The surface this binder covers on its target, a cytochrome c from Flavobacteriaceae, is a helical stretch and the loops around it, where nonpolar side chains lie among polar and acidic ones.

The target sequence is MSCNSGKKKDQSNVNSEKITISDSPVQKKVSESFKRGEEVFSNFCVTCHLPSGKGIPGNFPPLAGSDWLTDKRTESLRAIKYGLSGPIVVNGENYNNVMAAQGLSDQEVADVMNYISNSWGNTSKKEVTVEDVKALSK

The starting binder sequence is GKAREYLRKFAAFLRKLEEFADLAREFAELLGGISAEEYADLLERRASSRNPFSKAFRPLFEQHFRLYERLKKALA

Predicted starting complex, target first:
Amino acid sequence: MSCNSGKKKDQSNVNSEKITISDSPVQKKVSESFKRGEEVFSNFCVTCHLPSGKGIPGNFPPLAGSDWLTDKRTESLRAIKYGLSGPIVVNGENYNNVMAAQGLSDQEVADVMNYISNSWGNTSKKEVTVEDVKALSK
Amino acid sequence: GKAREYLRKFAAFLRKLEEFADLAREFAELLGGISAEEYADLLERRASSRNPFSKAFRPLFEQHFRLYERLKKALA
Repeated sequence: MSCNSGKKKDQSNVNSEKITISDSPVQKKVSESFKRGEEVFSNFCVTCHLPSGKGIPGNFPPLAGSDWLTDKRTESLRAIKYGLSGPIVVNGENYNNVMAAQGLSDQEVADVMNYISNSWGNTSKKEVTVEDVKALSK
Repeated sequence: GKAREYLRKFAAFLRKLEEFADLAREFAELLGGISAEEYADLLERRASSRNPFSKAFRPLFEQHFRLYERLKKALA
């Protein structure tokens, strides 16, 4: 339960309560990817999709509760990596704006998708990996 | 550069818009409830990011063009 922000470089002498190692690597990986994805979202996505993920009606589609994200997961990844233009329908509403590619690395694309897919009540059955993103074609 | 300057000027415009109650209300209504000051904070974060500009901002600017023109008139 000890919460010490130790700046002391205890080289060979480590206090066990300062160790953050977890034996549940799957949960830790998803949590870390989610946290990195939140930062990506805040830097590159939030100005259009807003902190609530609700977007701006008529211009930028919602991510919160989006049927497009649920039903078109690969297309969502492709949109993040390469951009998206042309008409789409999200939750029954038409959108026809350009979402330009944001210059994200494959890791950042995976991370932000993991954040989006598990925010605002969204849930995802599968973690997105960097390999999933590398395999995308235009 | 030019993209950072644009976002910071847009944020400054929104902070000034808050001084005019009817413009501030109209902005919040158009964006589904987020205030101009809150949105200005988001724009400043984007301006400080690695990639401050996206072509997607063009539709956002066009959506609020009328409020921008009204604020410019009010400040003249």

The binder meets this surface with its second, third and fourth helices and the loops between them. All structures and binding effects here come from computation, and none was measured in an experiment. Each trial makes one or two replacements in the running best, which at first is the starting binder.

What happens when L43V in the binder's third helix is paired with Q63K in its fourth? Predicted affinity is much lower. Binder Leu43 rests against target Thr47, and binder Gln63 hydrogen-bonds to target Asn59, but the variant cannot be placed reliably. Valine is shorter than leucine and less suited to a helix, while lysine adds a charge. Either could be responsible, and neither is kept.

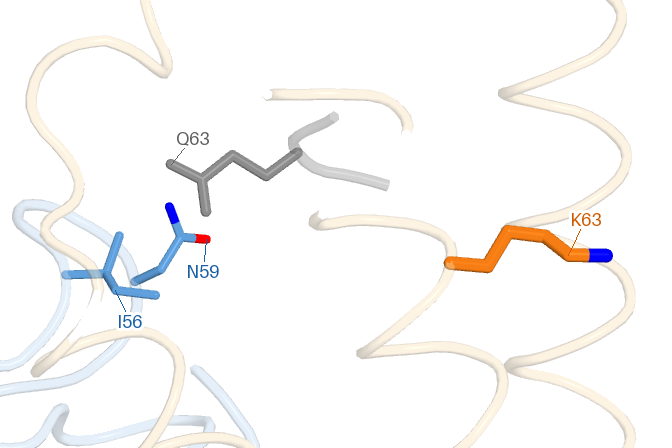
Q63K is overlaid on the earlier pose near target Ile56 and Asn59, with the old side chain gray, the new one orange and target residues blue. The close-ups each come from a single predicted structure, whose polar contacts are dashed; the discussion ignores those that don't recur across predictions.

How does the binder respond to R50S, in the loop after its third helix? Predicted affinity is about the same. Binder Arg50 lies against target Phe44, hydrogen-bonds to the backbone of Gly103 and forms a salt bridge with Glu108, whereas serine makes no lasting contact.

The pose shifts. Binder Arg45 trades its bonds to target Glu39 and Asn43 for one to Ser42. Binder Arg46 loses its bond to the target Phe44 backbone but meets Thr47, and binder Tyr39 reaches target Ile56. These new contacts may offset the losses. The running best stays as it is.

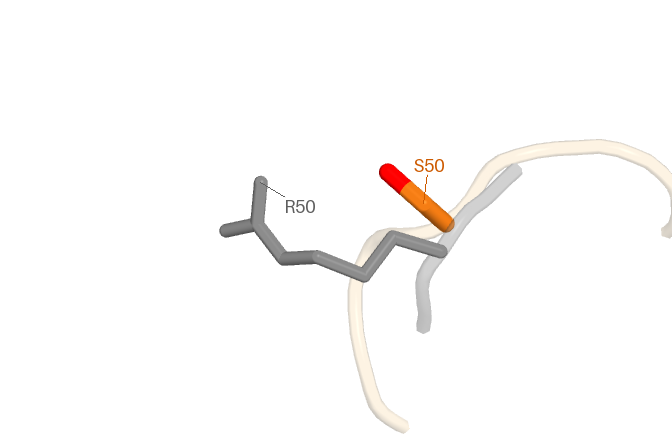
R50S is shown with the old binder overlaid on the new pose, and no target residue is near enough to be drawn.

What does R45E do in the third helix? It brings a large predicted loss. Binder Arg45 forms a salt bridge with target Glu39, touches Ser42 and hydrogen-bonds to Asn43. Glutamate would put a negative charge opposite another, which may explain why no dependable pose emerges. Arginine stays.

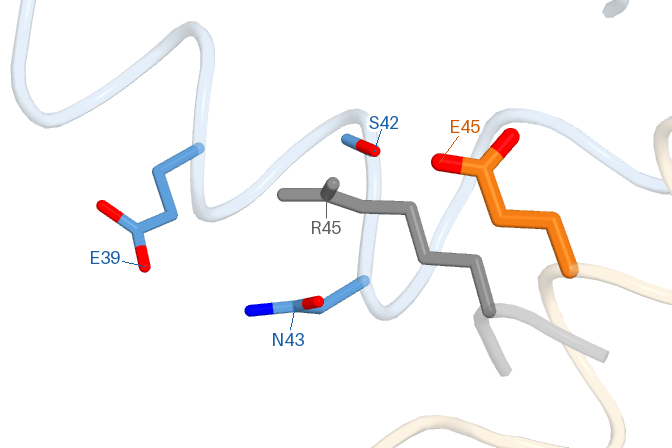
R45E is shown with target Glu39, Ser42 and Asn43.

What comes of L31E in the second helix? Predicted affinity is far lower, and the variant's position on the target is uncertain. Binder Leu31 makes a nonpolar contact with target Ile56. A carboxylate there would probably give up water without finding a polar partner, so this side chain seems ill matched to the spot. Leucine stays.

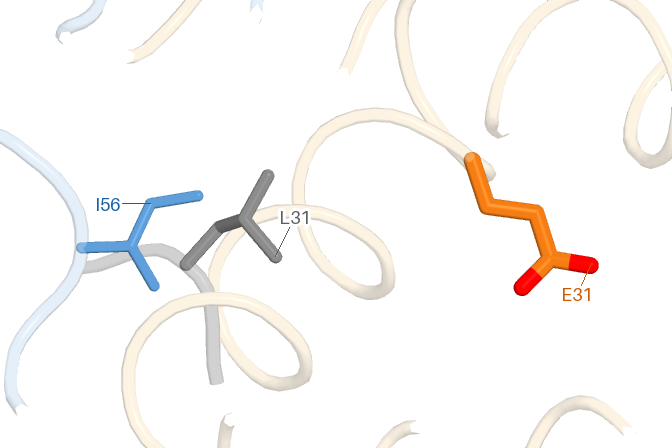
L31E is overlaid on the earlier pose beside target Ile56.

How does the design fare with R45Q? The predicted loss is large, with no trustworthy pose. Glutamine can hydrogen-bond, but it is neutral and shorter than arginine, so it cannot reproduce the salt bridge to target Glu39. Taken with R45E, this suggests that avoiding repulsion is not enough, and that arginine's charge or reach matters in this design. The replacement is dropped.

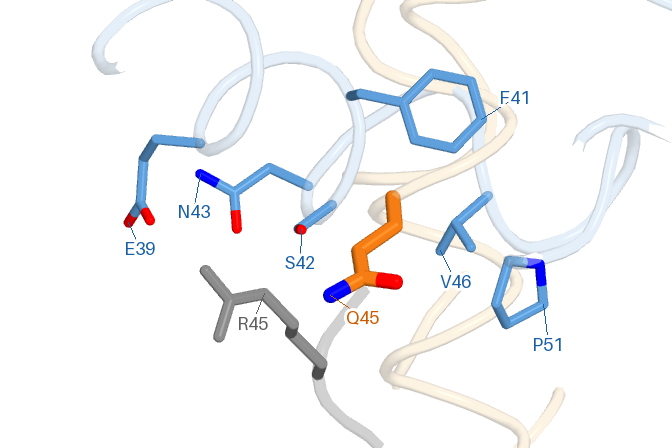
R45Q is overlaid on the earlier pose among target residues including Glu39, Ser42 and Asn43.

What follows from making L42Y and R50A together? Predicted affinity is much lower. Binder Leu42, in the third helix, sits against target Val46 and Pro51, where tyrosine may be too bulky. Alanine cannot make binder Arg50's salt bridge to target Glu108. Since R50S was tolerated, suspicion leans toward the tyrosine, but the pair does not isolate it and the pose is unresolved. Both are set aside.

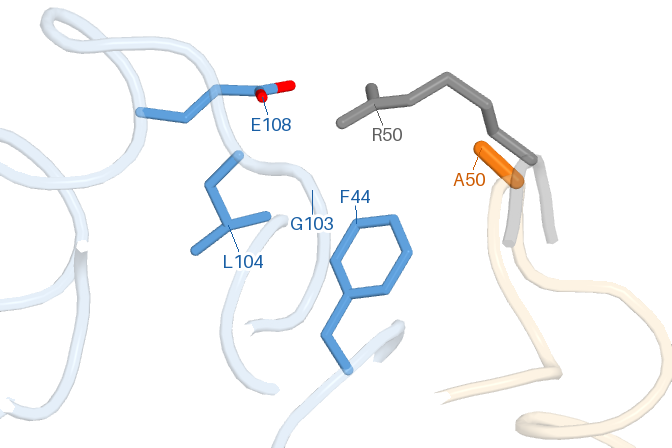
R50A is overlaid on the earlier pose near target Phe44, Gly103, Leu104 and Glu108.

And what does L42Q do alone? It gives a large predicted loss and leaves the placement in doubt. Glutamine is close to leucine in size, but it would bring a polar amide to the nonpolar side chains of target Val46 and Pro51. This single replacement suggests that binder position 42 needs hydrophobic character. Leucine remains.

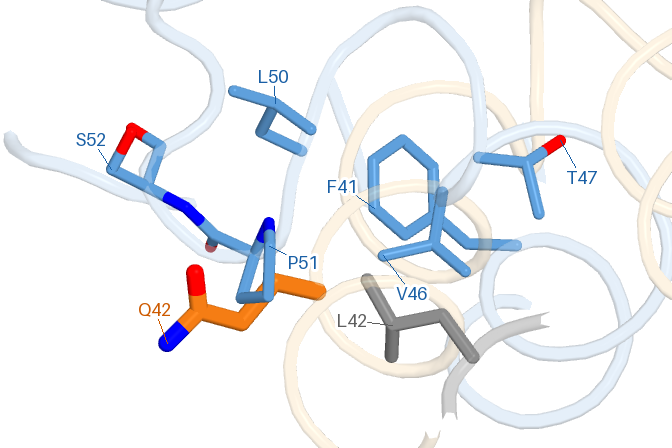
L42Q is overlaid on the earlier pose among target residues including Val46, Thr47, Leu50 and Pro51.

Where does the combination of L42N and F57S lead? Predicted affinity is lower, and the modelled pose is unreliable. Both replacements put polar side chains in place of larger nonpolar ones: binder Leu42 against target Val46 and Pro51, and binder Phe57, in the fourth helix, against target Thr47. Lost hydrophobic contact is a plausible cause, though it cannot be divided between them. Neither goes forward.

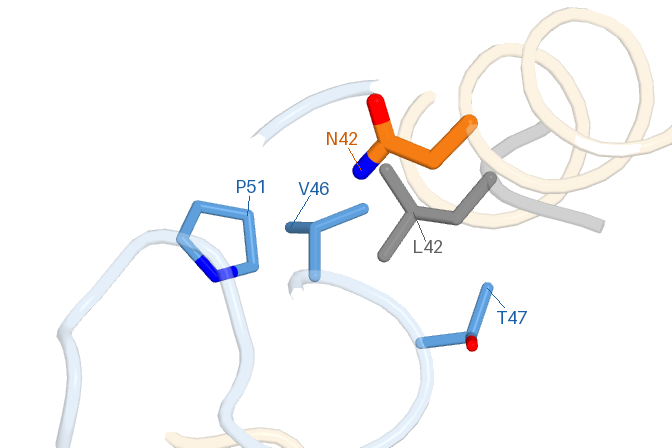
L42N is shown with target Val46, Thr47 and Pro51.

What is the effect of S54V, in the loop before the fourth helix? Predicted affinity is far lower, with no settled pose. Binder Ser54 only grazes target Ala100 and Gln102, so its contacts do not explain a loss this large. A branched side chain without a hydroxyl might disturb the loop's own shape. Serine is retained.

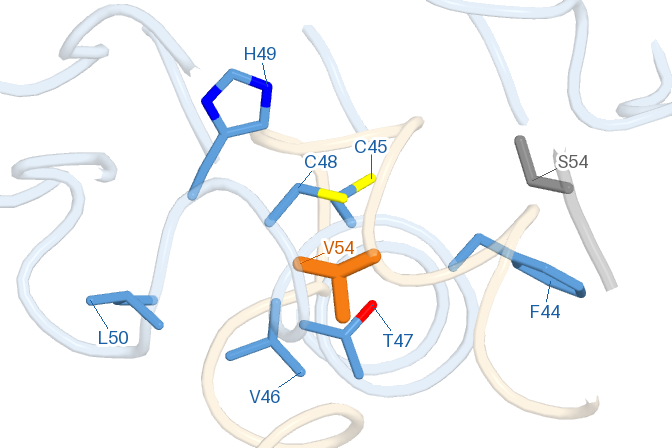
S54V is overlaid on the earlier pose with target residues Phe44 through Leu50.

What happens when L31E is combined with L60F? The result is a large predicted loss. Binder Leu31 and Leu60 both touch target Ile56, and Leu60 also meets target Phe60, but the variant has no convincing pose. L31E alone already gave a large predicted loss, so little can be learned about the phenylalanine except that it does not rescue the design. Both leucines stay.

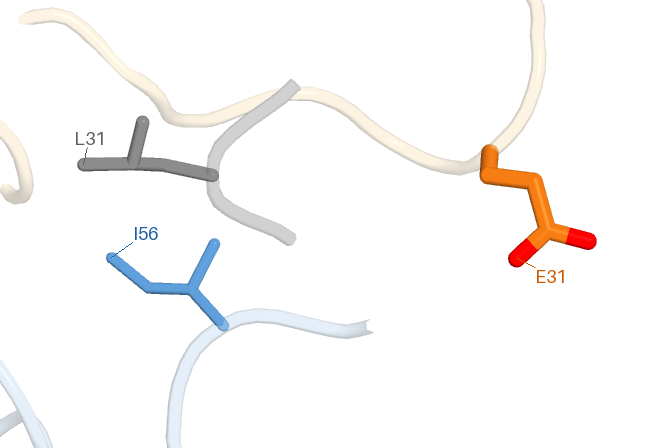
L31E, from this pair of replacements, is overlaid on the earlier pose beside target Ile56.

How does P59W play out in the fourth helix? Predicted affinity is much lower. Binder Pro59 lies against target Asn97, and with tryptophan the complex can no longer be modelled with confidence. The large ring may crowd this spot, or the binder may rely on proline's constraint on the backbone. Proline is kept.

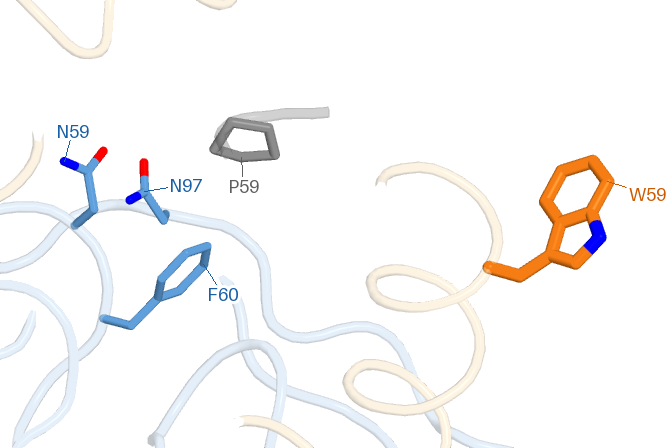
P59W is overlaid on the earlier pose near target Asn59, Phe60 and Asn97.

What do R50F and P59Y do together? They bring a predicted loss and an uncertain pose. Phenylalanine could in principle lie against target Phe44, as binder Arg50 does, but it cannot bond to Gly103 or Glu108. Tyrosine, like tryptophan before it, puts a large ring where binder Pro59 meets target Asn97. That resemblance is suggestive, but their effects are not separated. Neither is adopted.

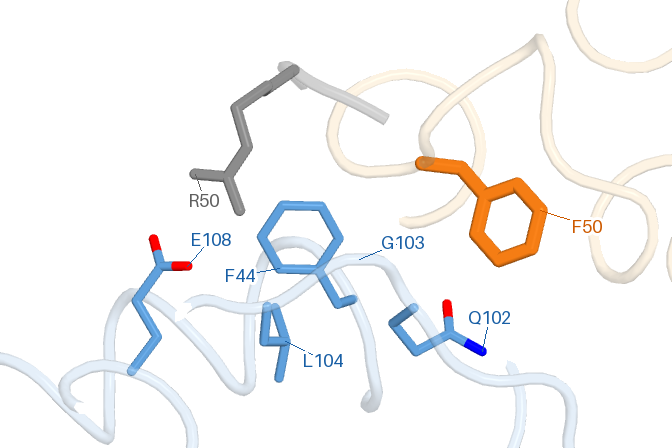
R50F is overlaid on the earlier pose among target residues including Phe44, Gly103 and Glu108.

What does Y39F change in the third helix? Predicted affinity is far lower, and no reliable pose is found. Binder Tyr39 rests against target Thr47 and Leu50 and hydrogen-bonds to the Thr47 backbone. Phenylalanine keeps the ring and lacks only the hydroxyl, which points to that hydrogen bond as an important anchor. Tyrosine stays.

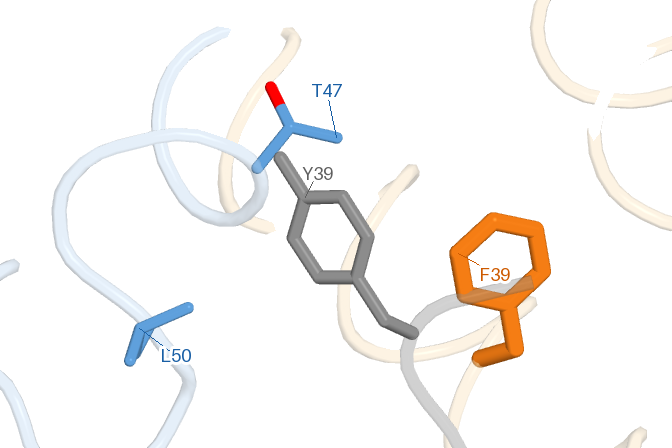
Y39F is overlaid on the earlier pose with target Thr47 and Leu50.

How do L42A and N51Q fare as a pair? The predicted loss is large, and the placement is doubtful. Alanine would remove much of binder Leu42's contact with target Val46 and Pro51. Binder Asn51, in the loop, touches target Phe44 and hydrogen-bonds to the Gln102 backbone, and the longer glutamine might misplace the amide. Either could account for the result, and both are discarded.

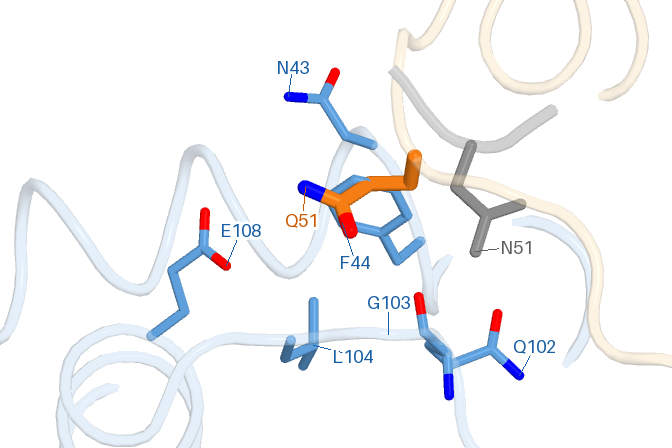
N51Q is overlaid on the earlier pose among target residues including Phe44 and Gln102.

What comes of A36P in the third helix with S49T in the loop beyond it? Predicted affinity is higher. Binder Ser49 only brushes target Asn43 and Phe44, while threonine, with its extra methyl group, settles against both. Binder position 36 has no lasting target contact before or after, though proline may steady the start of the helix. Binder Pro59 loses its contact with target Asn97. Closer packing by threonine is a reasonable explanation, but neither replacement is tested alone. Both enter the running best.

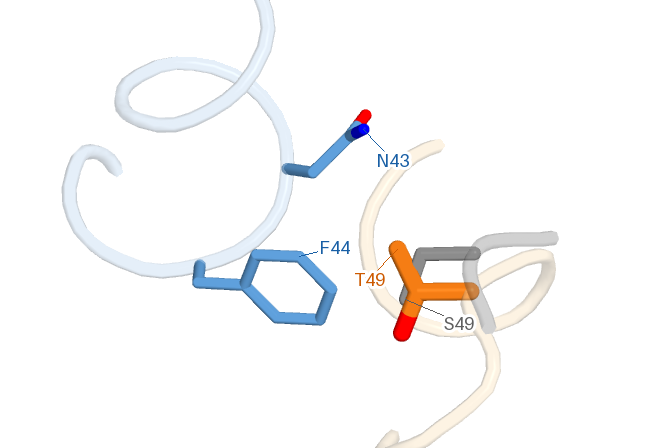
S49T is shown with target Asn43 and Phe44.

What happens with F53N and Q63K on this running best? There is a predicted gain, and the pose shifts. Binder Gln63 by now only skims target Asn59. Lysine lies along that residue, hydrogen-bonds to it and reaches the backbone of target Pro57, whose carbonyl suits a positive amino group. In the loop, binder Phe53 has no stable target contact, and asparagine just grazes target Ala100.

The lysine's bonds may drive the gain, but the asparagine could contribute. Q63K also appeared in the first trial, so L43V may have caused that loss, although the surrounding sequence differs. Both F53N and Q63K are carried forward.

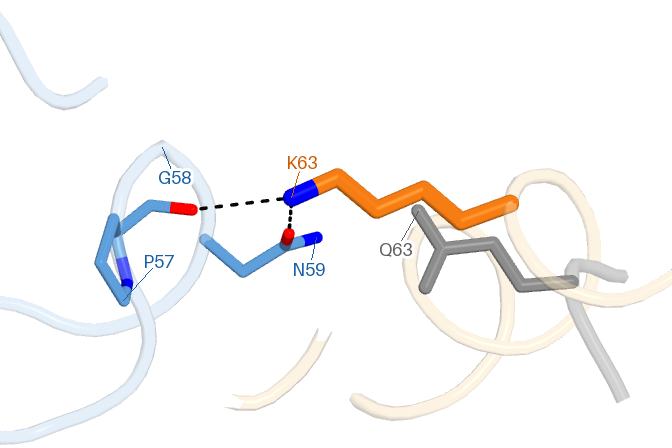
Q63K is shown with target Pro57, Gly58 and Asn59.

What does L31M do? Predicted affinity is higher. Methionine rests against target Ile56 just as binder Leu31 does, so the contacts alone do not explain the gain. Its longer, more flexible side chain may fit more closely while remaining nonpolar, unlike the glutamate tried here. Methionine joins the running best.

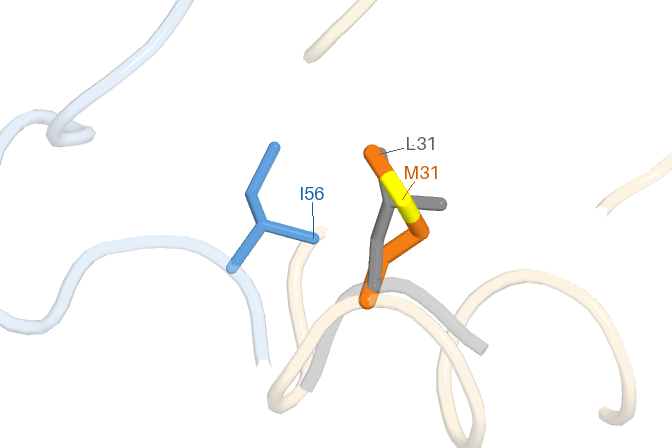
L31M is shown beside target Ile56.

How does the design respond to L60V in the fourth helix? Predicted affinity is essentially unchanged. In the running best, binder Leu60 touches target Ile56 and Asn59, while valine touches target Ile56 and Phe60. Keeping a nonpolar contact with Ile56 may be enough for either. Leucine is retained.

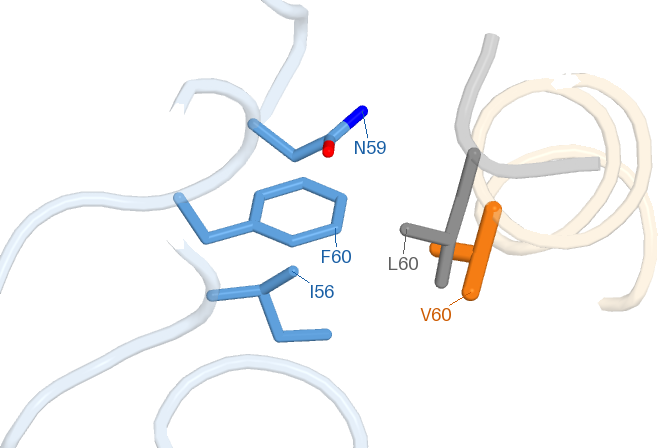
L60V is shown with target Ile56, Asn59 and Phe60.

The best design overall carries L31M, A36P, S49T, F53N and Q63K. Its predicted affinity is far higher than the starting binder's, and its interface is modelled with confidence.

Its sequence is GKAREYLRKFAAFLRKLEEFADLAREFAELMGGISPEEYADLLERRASTRNPNSKAFRPLFEKHFRLYERLKKALA

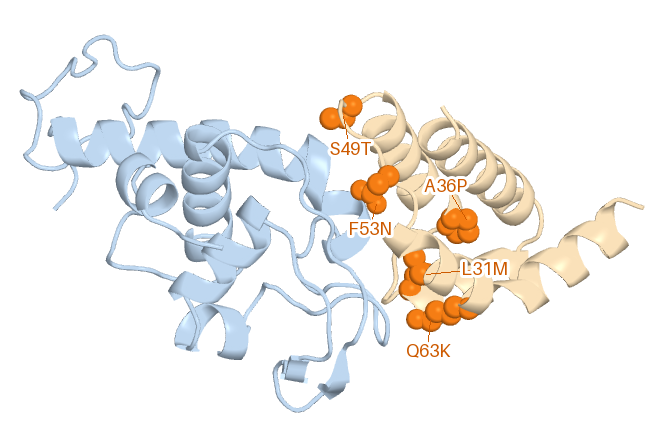
The final complex shows the target in pale blue and the binder in pale orange, with side chains that differ from the start as orange spheres.

For this target, the predictions favor nonpolar contacts held in place by a few polar bonds. The clearest evidence is for binder Tyr39, with its hydroxyl to bond to the target Thr47 backbone; binder Leu42 against target Val46 and Pro51; binder Arg45 opposite target Glu39; and a nonpolar residue at binder position 31 against target Ile56, with methionine preferred to leucine.

Binder Thr49 beside target Asn43 and Phe44, and binder Lys63 bonding to target Pro57 and Asn59, are favored as parts of pairs, with binder Pro36 and Asn53 respectively. Binder Arg46 and Asn51 bond to target Gln102, and binder Phe57 covers target Thr47 and Cys48, though none is tested alone. There is some freedom at binder position 60, which accepts valine, and at position 50, which accepts serine despite losing a salt bridge.

The predictions argue against glutamate at binder position 31, glutamine at 42, glutamate or glutamine at 45, and removing the hydroxyl at 39. They also disfavor valine at binder position 54 and tryptophan at 59, so even a residue with little target contact may be costly to replace.